# Reshaping a nanobody against a Verrucomicrobiota adenylate cyclase

The target is adenylate cyclase from a Verrucomicrobiota bacterium: MRRSHHVSSREIERKFLIKRLPVKILRSRHFPIAQGYLANEPGGRHVRLRKKAKTASLTFKVGRGTSREEREIRLSPKQFAMLWPATRGRRLRKTRYEIPWKNLKIEVDIYHGRNHGLVVAEVEFPNHASRRRFKPPRWFGREITGEKRYSNVRLARE

The starting nanobody, numbered sequentially along its chain: QVQLVESGGGLVQAGGSLRLSCAASGITLSNYVAGWYRQAPGKERELVAGISIGDDSTYYADSVKGRFTISRDNAKNTVYLQMNSLKPEDTAVYYCAAKGLGISGSYYWGQGTQVTVSS

Predicted complex (target, then binder):
Amino acid sequence: MRRSHHVSSREIERKFLIKRLPVKILRSRHFPIAQGYLANEPGGRHVRLRKKAKTASLTFKVGRGTSREEREIRLSPKQFAMLWPATRGRRLRKTRYEIPWKNLKIEVDIYHGRNHGLVVAEVEFPNHASRRRFKPPRWFGREITGEKRYSNVRLARE
Amino acid sequence: QVQLVESGGGLVQAGGSLRLSCAASGITLSNYVAGWYRQAPGKERELVAGISIGDDSTYYADSVKGRFTISRDNAKNTVYLQMNSLKPEDTAVYYCAAKGLGISGSYYWGQGTQVTVSS
């Protein structure tokens, strides 16, 4: 059965470590994320399975200088269950909280398992000017935008 | 083991005041986001007030703003809810909760303390 797929341009974002949780998290929408990698190759080429809440997907990515491509298909529960064992040793789990902040949405990811203790905030921006002007809230820690050691591929070492 | 123990509930007349306490053991409560929830019979549990070190902020539900105050005493590892100008609508079981990092810290919950406000 064919699932929908799309190719999209990369979103403009910044990432931060979080040392303490804001009070808003008590009333924020959240959902579990489990993901694992079927393949990870040079050039940023990888194949990822992800279950976000109850929706499962397979994503092919290849990242190169001026060329970045993503192809994603939705998976049935049976398809996900069939492929998931092949991600053994290359998995991560996290809970994502969505926190509205001014005109932005802050995504706070609380990592579990081997990554216990890691909390990352991601903020998406409509343009580069707003990205540059963003002043992190006091509960944000060090900015980690672009640091490979905090990439999900690297964190998925279960 | 982590325990949250509520106290200070009881019967009070409308317009009166109560102070709820939530004493924690097994965790350092100041490292958590703490909150007070309440649940009246036949209703869903709702967040009433919250407090965090993360952004030095508090939260209050619209129904209690100006009447309730959340605070903490880190030396006693305790969070308080001062409830003033109580109304019959405030009648509920009040629960202390703490949310920390990691999956096991989704919420720690107390057993609850009954607050009954008579008209």
């Amino acid at each position: 059965m064919r699932r929908s797929h799309h190719v999209s341009s990369r979103e403009i974002e910044r990432k931060f470590l979080i040392k303490r949780l804001p009070v808003k998290i008590l009333r924020s929408r959240h959902f579990p994320i489990a993901q694992g990698y079927l393949a990870n190759e040079p050039g940023g080429r990888h194949v990822r399975l992800r279950k976000k809440a109850k929706t499962a997907s397979l994503t092919f990515k290849v990242g190169r200088g001026t060329s970045r491509e993503e192809r994603e298909i939705r998976l049935s529960p049976k398809q996900f269950a069939m492929l998931w064992p092949a991600t053994r040793g290359r998995r991560l789990r996290k809970t994502r909280y969505e926190i509205p902040w001014k005109n932005l949405k802050i995504e706070v990811d609380i990592y579990h398992g081997r990554n216990h203790g890691l909390v990352v905030a991601e903020v998406e921006f409509p343009n580069h000017a707003s990205r540059r002007r963003f002043k992190p809230p006091r509960w944000f820690g060090r900015e980690i935008t672009g640091e490979k050691r905090y990439s999900n591929v690297r964190l998925a070492r279960e | 083991q982590v325990q949250l123990v509520e106290s200070g509930g009881g019967l009070v007349q409308a317009g009166g005041s109560l102070r709820l306490s939530c004493a924690a053991s097994g965790i350092t409560l100041s490292n958590y986001v703490a909150g007070w929830y309440r649940q009246a019979p036949g209703k869903e549990r709702e967040l009433v007030a919250g407090i965090s070190i993360g952004d030095d902020s508090t939260y209050y539900a619209d129904s209690v703003k100006g009447r309730f105050t959340i605070s903490r005493d880190n030396a006693k590892n305790t969070v308080y809810l001062q409830m003033n100008s109580l109304k019959p609508e405030d009648t509920a079981v009040y629960y202390c909760a703490a949310k920390g990092l990691g999956i096991s810290g989704s919420y720690y919950w107390g057993q609850g303390t009954q607050v009954t406000v008579s008209s």

All structures and outcomes here are computed, and none is measured in the laboratory.

## Along target residues L21 to L26

The first mutant combines S57D in CDR2 with Y107L in CDR3. S57 grazes target V23, while Y107 lies against target L26 and hydrogen-bonds to its backbone. Predicted binding is stronger, and this becomes the parent sequence. D57 rests on target V23 and hydrogen-bonds to its backbone, which probably outweighs the contact that L107 gives up.

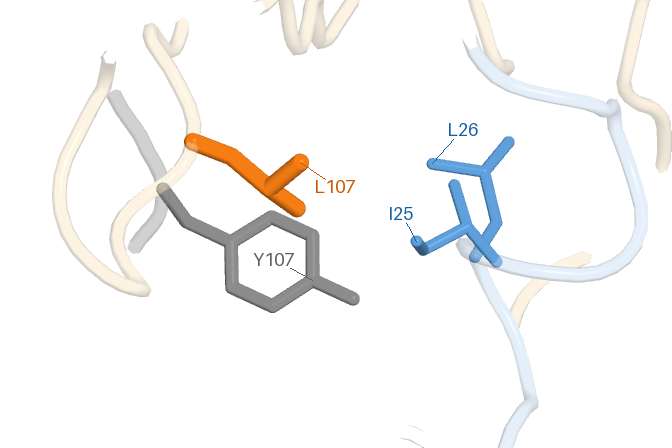
Y107L beside target I25 and L26, with the old side chain gray, the new one orange and target residues blue. In every panel, a dashed line is a polar contact in that particular model; the text goes by what most predictions agree on, which may be fewer bonds.

Next come S52G, I53S and L101V. S52 brushes target V23, I53 leans on target R20, and L101 covers target L21 and V119. The mutant is a better predicted binder, and all three changes are kept. V101 retains target V119, binder V33 gains target I25, and S53 hydrogen-bonds to the target L21 backbone through both side chain and main chain. Smaller residues may let the backbones approach.

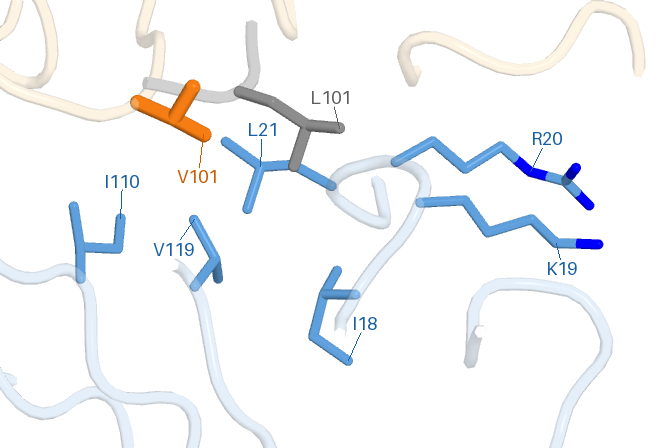
L101V among target L21, I110 and V119.

A34E, G52W, G54E and S104T replace three residues that skim target L26, L21/V23 and R20 respectively, and one with no lasting contact. Predicted binding is much weaker. No reliable complex emerges, though tryptophan could plausibly crowd the close approach at binder position 52.

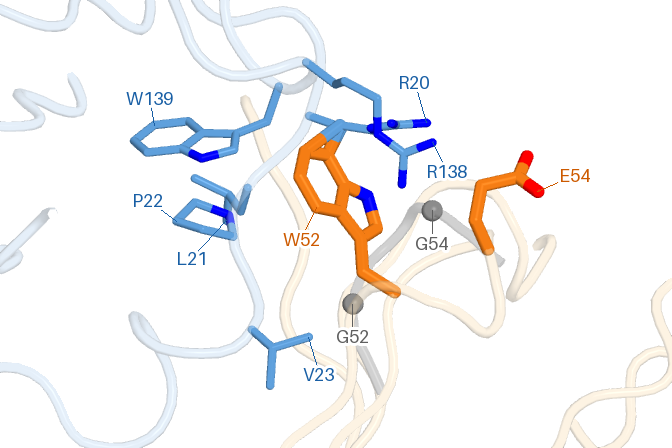
G52W and G54E near target R20 to V23, R138 and W139.

## Target arginines R27 and R138

G54S, D56Y, Y59F and I103L come together. G54 grazes target R20, D56 forms a salt bridge with target R138, Y59 lies across target V23 and R27, and I103 has no steady partner. Predicted binding is essentially unchanged, so the parent sequence stays. F59 keeps the ring contacts, suggesting the hydroxyl is dispensable, and Y56 packs against target R138, perhaps offsetting the lost salt bridge.

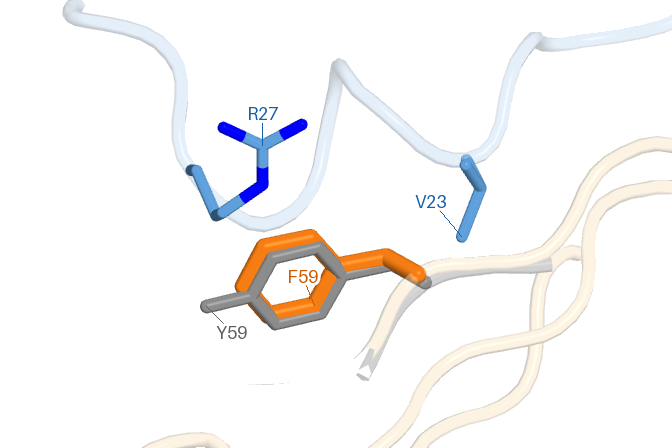
Y59F with target V23 and R27.

Y59E removes that ring, and G100I replaces a glycine lightly touching target L21 and I110. This is a poorer predicted binder. E59 pairs with target R27, but I100 finds no stable contact and binder S53 loses its side-chain hydrogen bond. The new salt bridge apparently cannot cover the losses.

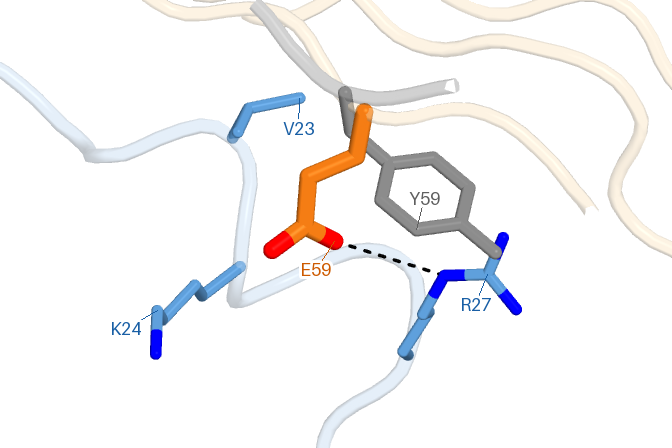
Y59E with target V23, K24 and R27.

## The surface around target V23, Y97 and V119

G50Y, T58N, Y59F and K99P alter G50, which skims target V23 and L26, T58, which grazes target V23, the Y59 ring, and K99, which packs against and hydrogen-bonds to target Y97. The mutant is predicted to bind far worse and has no dependable placement. Proline cannot supply lysine's hydrogen bond, and tyrosine may not fit at position 50.

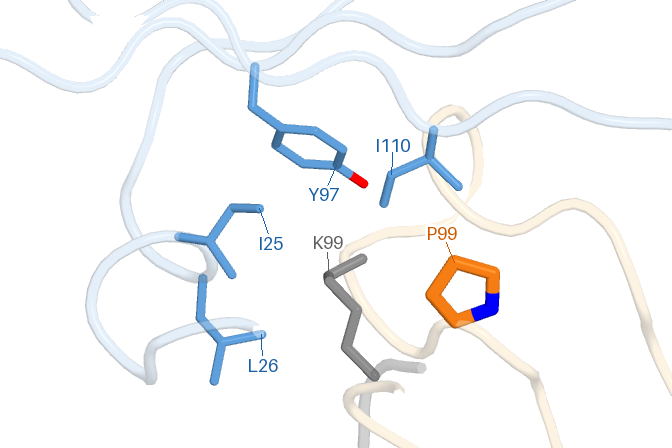
K99P near target L26, Y97 and I110.

In G50D, I51L and V101I, the same glycine changes along with I51, at the edge of target V23, and V101, which sits on target V119. Predicted binding is much weaker. With no trustworthy structure the cause is uncertain, but a carboxylate beside hydrophobic target V23 and L26 is more suspect than the two conservative changes.

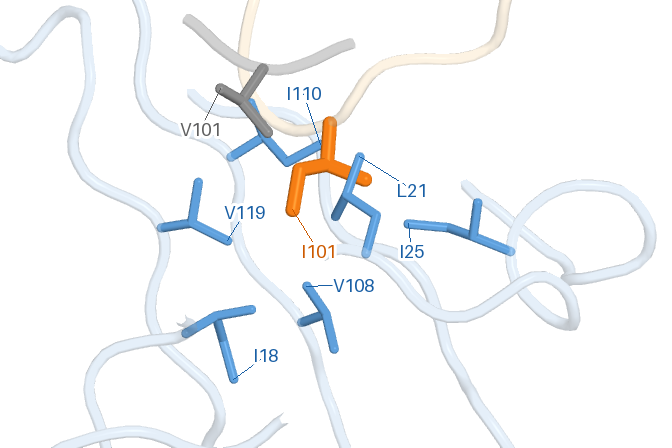
V101I laid onto the parent's pose, near target L21, I110 and V119.

S53R, D57Y, T58I and I103P replace the residues bonded to the backbone of target L21 and V23, plus the peripheral T58 and I103. The result is a far poorer predicted binder. It docks in no convincing way, possibly because long side chains cannot reproduce those short-range bonds.

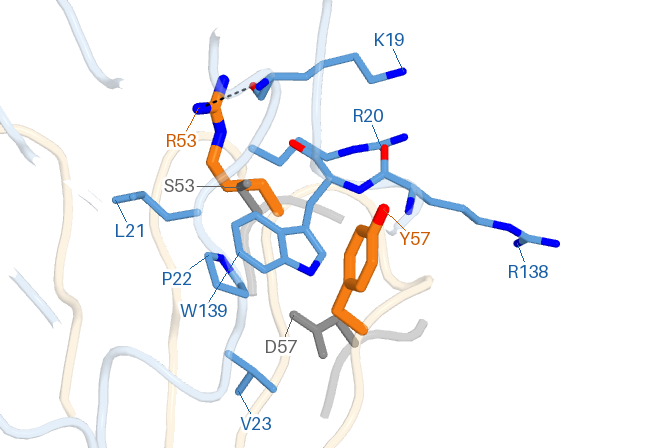
D57Y and S53R around target R20 to V23 and R138.

T58W and I103H change only that peripheral pair, whose one contact is T58 brushing target V23. Predicted binding is about the same, and neither change is kept. W58 only grazes target V23, and H103 target I110. Binder V33 loses target I25 and binder S53 its main-chain bond, so neither contact seems essential.

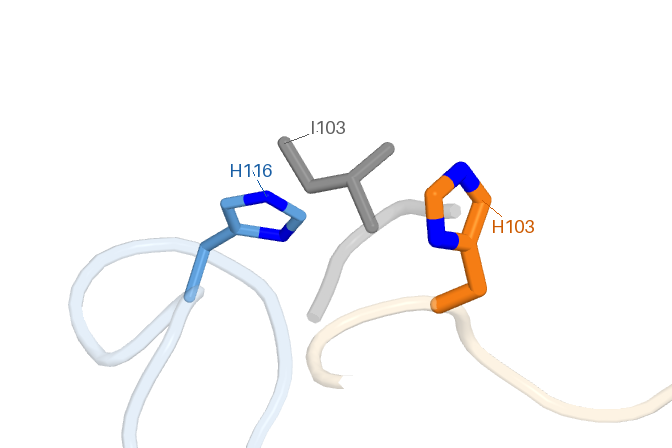
I103H beside target H116.

V33I, A34V, D57W and Y59E follow. V33 nestles among target L21, V23, I25 and L26, A34 skims target L26, and D57 and Y59 both hold target V23. This combination is predicted to bind much worse. No credible complex is available to explain it, though losing both the aspartate's hydrogen bond and the tyrosine ring is a likely cost.

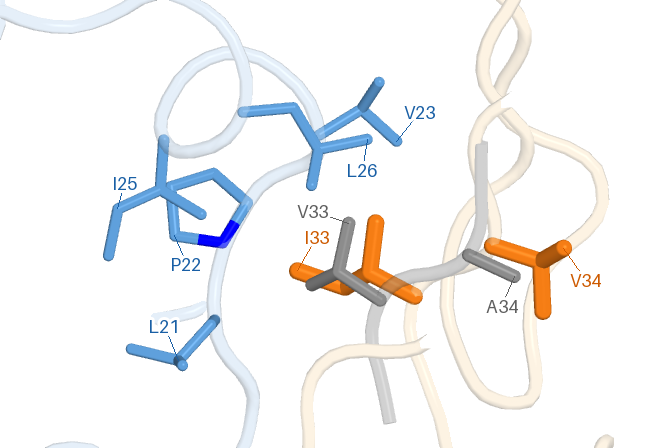
V33I and A34V facing target L21, V23, I25 and L26.

G52Q, Y59R and G102E replace the glycine by target L21 and V23, the ring on target V23 and R27, and a glycine skirting target H112 and H116. Predicted binding is far weaker. Q52 bonds to the target L21 backbone, but binder S53 loses both its bonds there, suggesting displacement. R59 also sits near target K24, where like charges may repel.

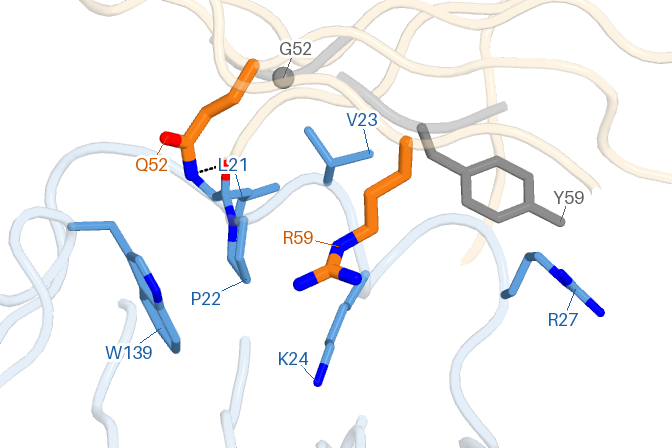
Y59R and G52Q with target L21, V23, K24 and R27.

## The loops bearing target R20, H116 and R138

G35Y, D56G, D57N and S104I change a glycine near target L26, the aspartates on target R138 and V23, and an unengaged serine. The mutant is a much poorer predicted binder. Y35 gains packing against target L26, but the salt bridge goes and N57 makes no backbone bond. Removing both aspartates probably outweighs the gain.

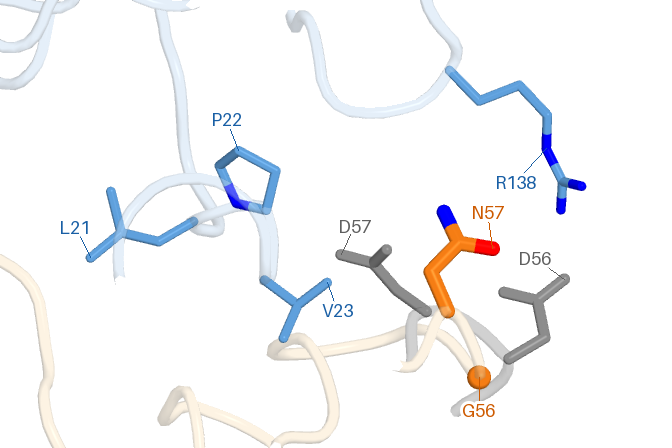
D57N and D56G near target P22, V23 and R138.

With A34V, G54L, I103R and G105A, the old residues touch little: A34 grazes target L26, G54 grazes target R20, and the others have no steady contact. It is predicted to bind better and becomes the parent sequence. L54 lies against target R20 and R138, and R103 against target H116, while V34 and A105 touch only lightly. Added packing around an intact center is the likely reason, though no single change can be credited.

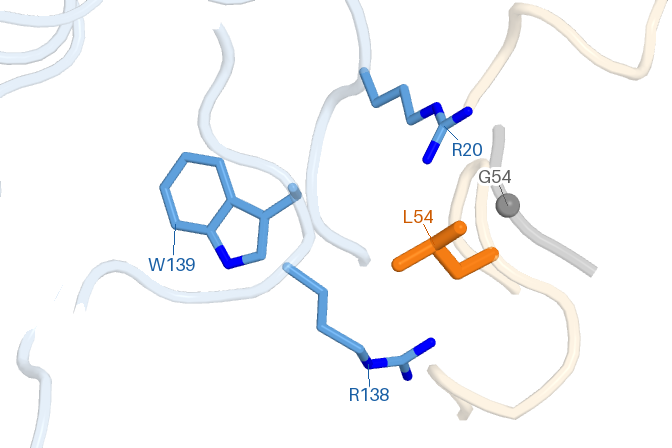
G54L with target R20, R138 and W139.

## Where CDR2 meets the target backbone

V33I, G50S, S53Q and L107Y affect the valine on target L21 to L26, the glycine by target V23, the serine bonded to target L21 and the leucine brushing target L26. Predicted binding is much weaker. Y107 and S50 pack against the target, but Q53 lacks both serine bonds and binder Y59 leaves target V23, suggesting that CDR2 is unseated.

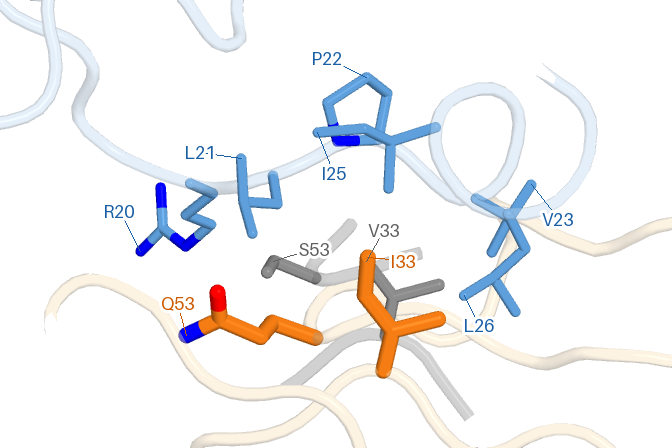
V33I and S53Q along target R20, L21, V23 and L26.

V34P, G50P and D56S replace two residues lightly touching target L26 and the partner of target R138. This mutant is predicted to bind worse. P50 packs against target V23 and L26, yet the salt bridge, both binder S53 bonds and the contact of binder L54 with target R20 disappear. The prolines may distort the strands supporting the loops.

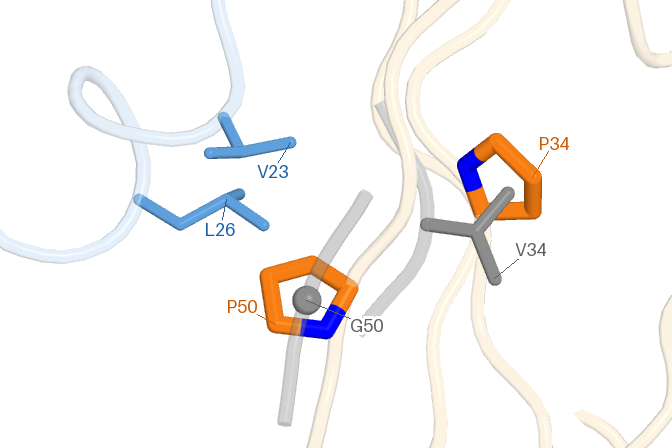
G50P and V34P beside target V23 and L26.

G50R and Y59K put positive charges in place of the glycine near target V23 and L26 and the ring on target V23 and R27. The pair gives a far poorer predicted binder, without a reliable docked arrangement. Crowding and repulsion from target K24 and R27 are both plausible.

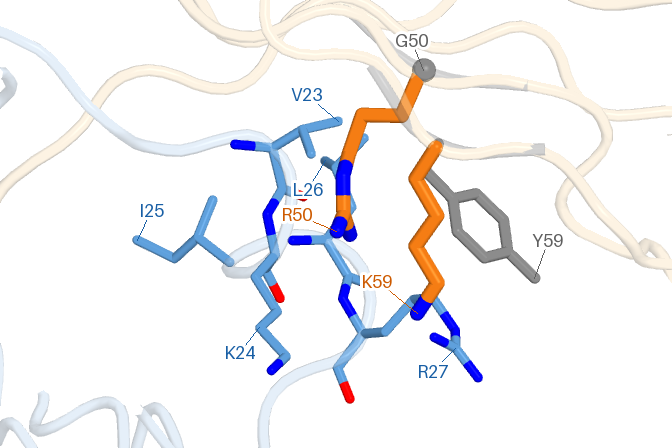
Y59K and G50R laid onto the parent's pose, beside target V23 to R27.

G52A adds a methyl where glycine skims target L21 and V23, and L107A trims the leucine grazing target L26. Predicted binding is weaker. A52 meets target P22 and V23, but A107 loses contact, binder S53 loses its main-chain bond, and binder L54 and D56 release target R138. Even a methyl may shift CDR2.

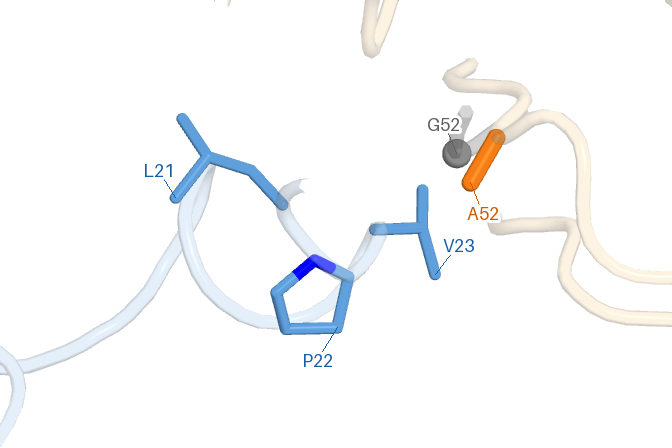
G52A against target L21, P22 and V23.

G50N and S53N replace the glycine beside target V23 and L26 and the serine bonded to target L21. The mutant is predicted to bind far worse. N50 bonds to the target V23 backbone and binder D55 takes over the salt bridge, but N53 makes neither serine bond, and binder V33 and L47 lose target V23 and R27 respectively. The new bond seems to come at the expense of the surrounding fit.

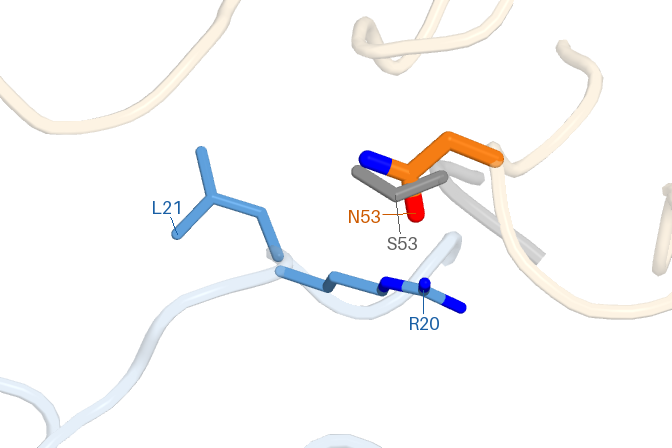
S53N with target R20 and L21.

## What the target favors

The best design carries A34V, S52G, I53S, G54L, S57D, L101V, I103R, G105A and Y107L. It is a far better predicted binder than the start, with moderate confidence in the modelled interface.

Its sequence is: QVQLVESGGGLVQAGGSLRLSCAASGITLSNYVVGWYRQAPGKERELVAGIGSLDDDTYYADSVKGRFTISRDNAKNTVYLQMNSLKPEDTAVYYCAAKGVGRSASLYWGQGTQVTVSS

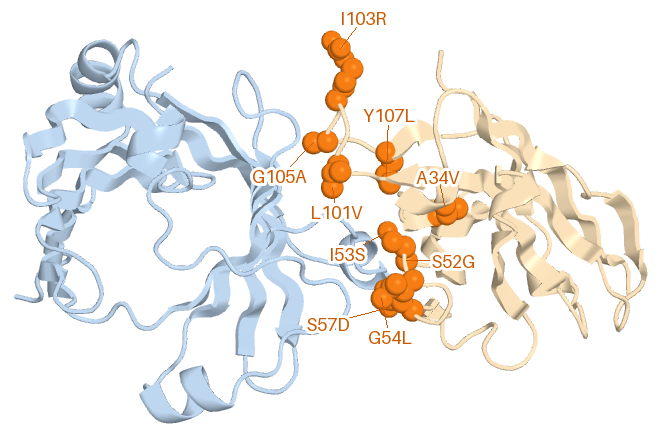
The final complex, with the target pale blue, the binder pale orange and side chains that differ from the start as orange spheres.

The predictions favor modest hydrophobic side chains at binder V33, L47 and V101, covering target L21, V23, I25, L26 and V119. Beside them, short polar residues, binder S53 and D57, bond to the backbone of target L21 and V23. An aromatic ring at binder position 59 spans target V23 and R27, and binder K99 engages target Y97. At the rim, binder L54 and D56 meet target R138, and binder G102 and R103 meet target H116.

They also favor glycine at binder positions 50 and 52, although neither is ever changed alone. They disfavor designs with bulk there, longer side chains at 53, charge at 59, or no aspartate at 57. A new contact appears to help chiefly when it leaves CDR2 close against the target backbone.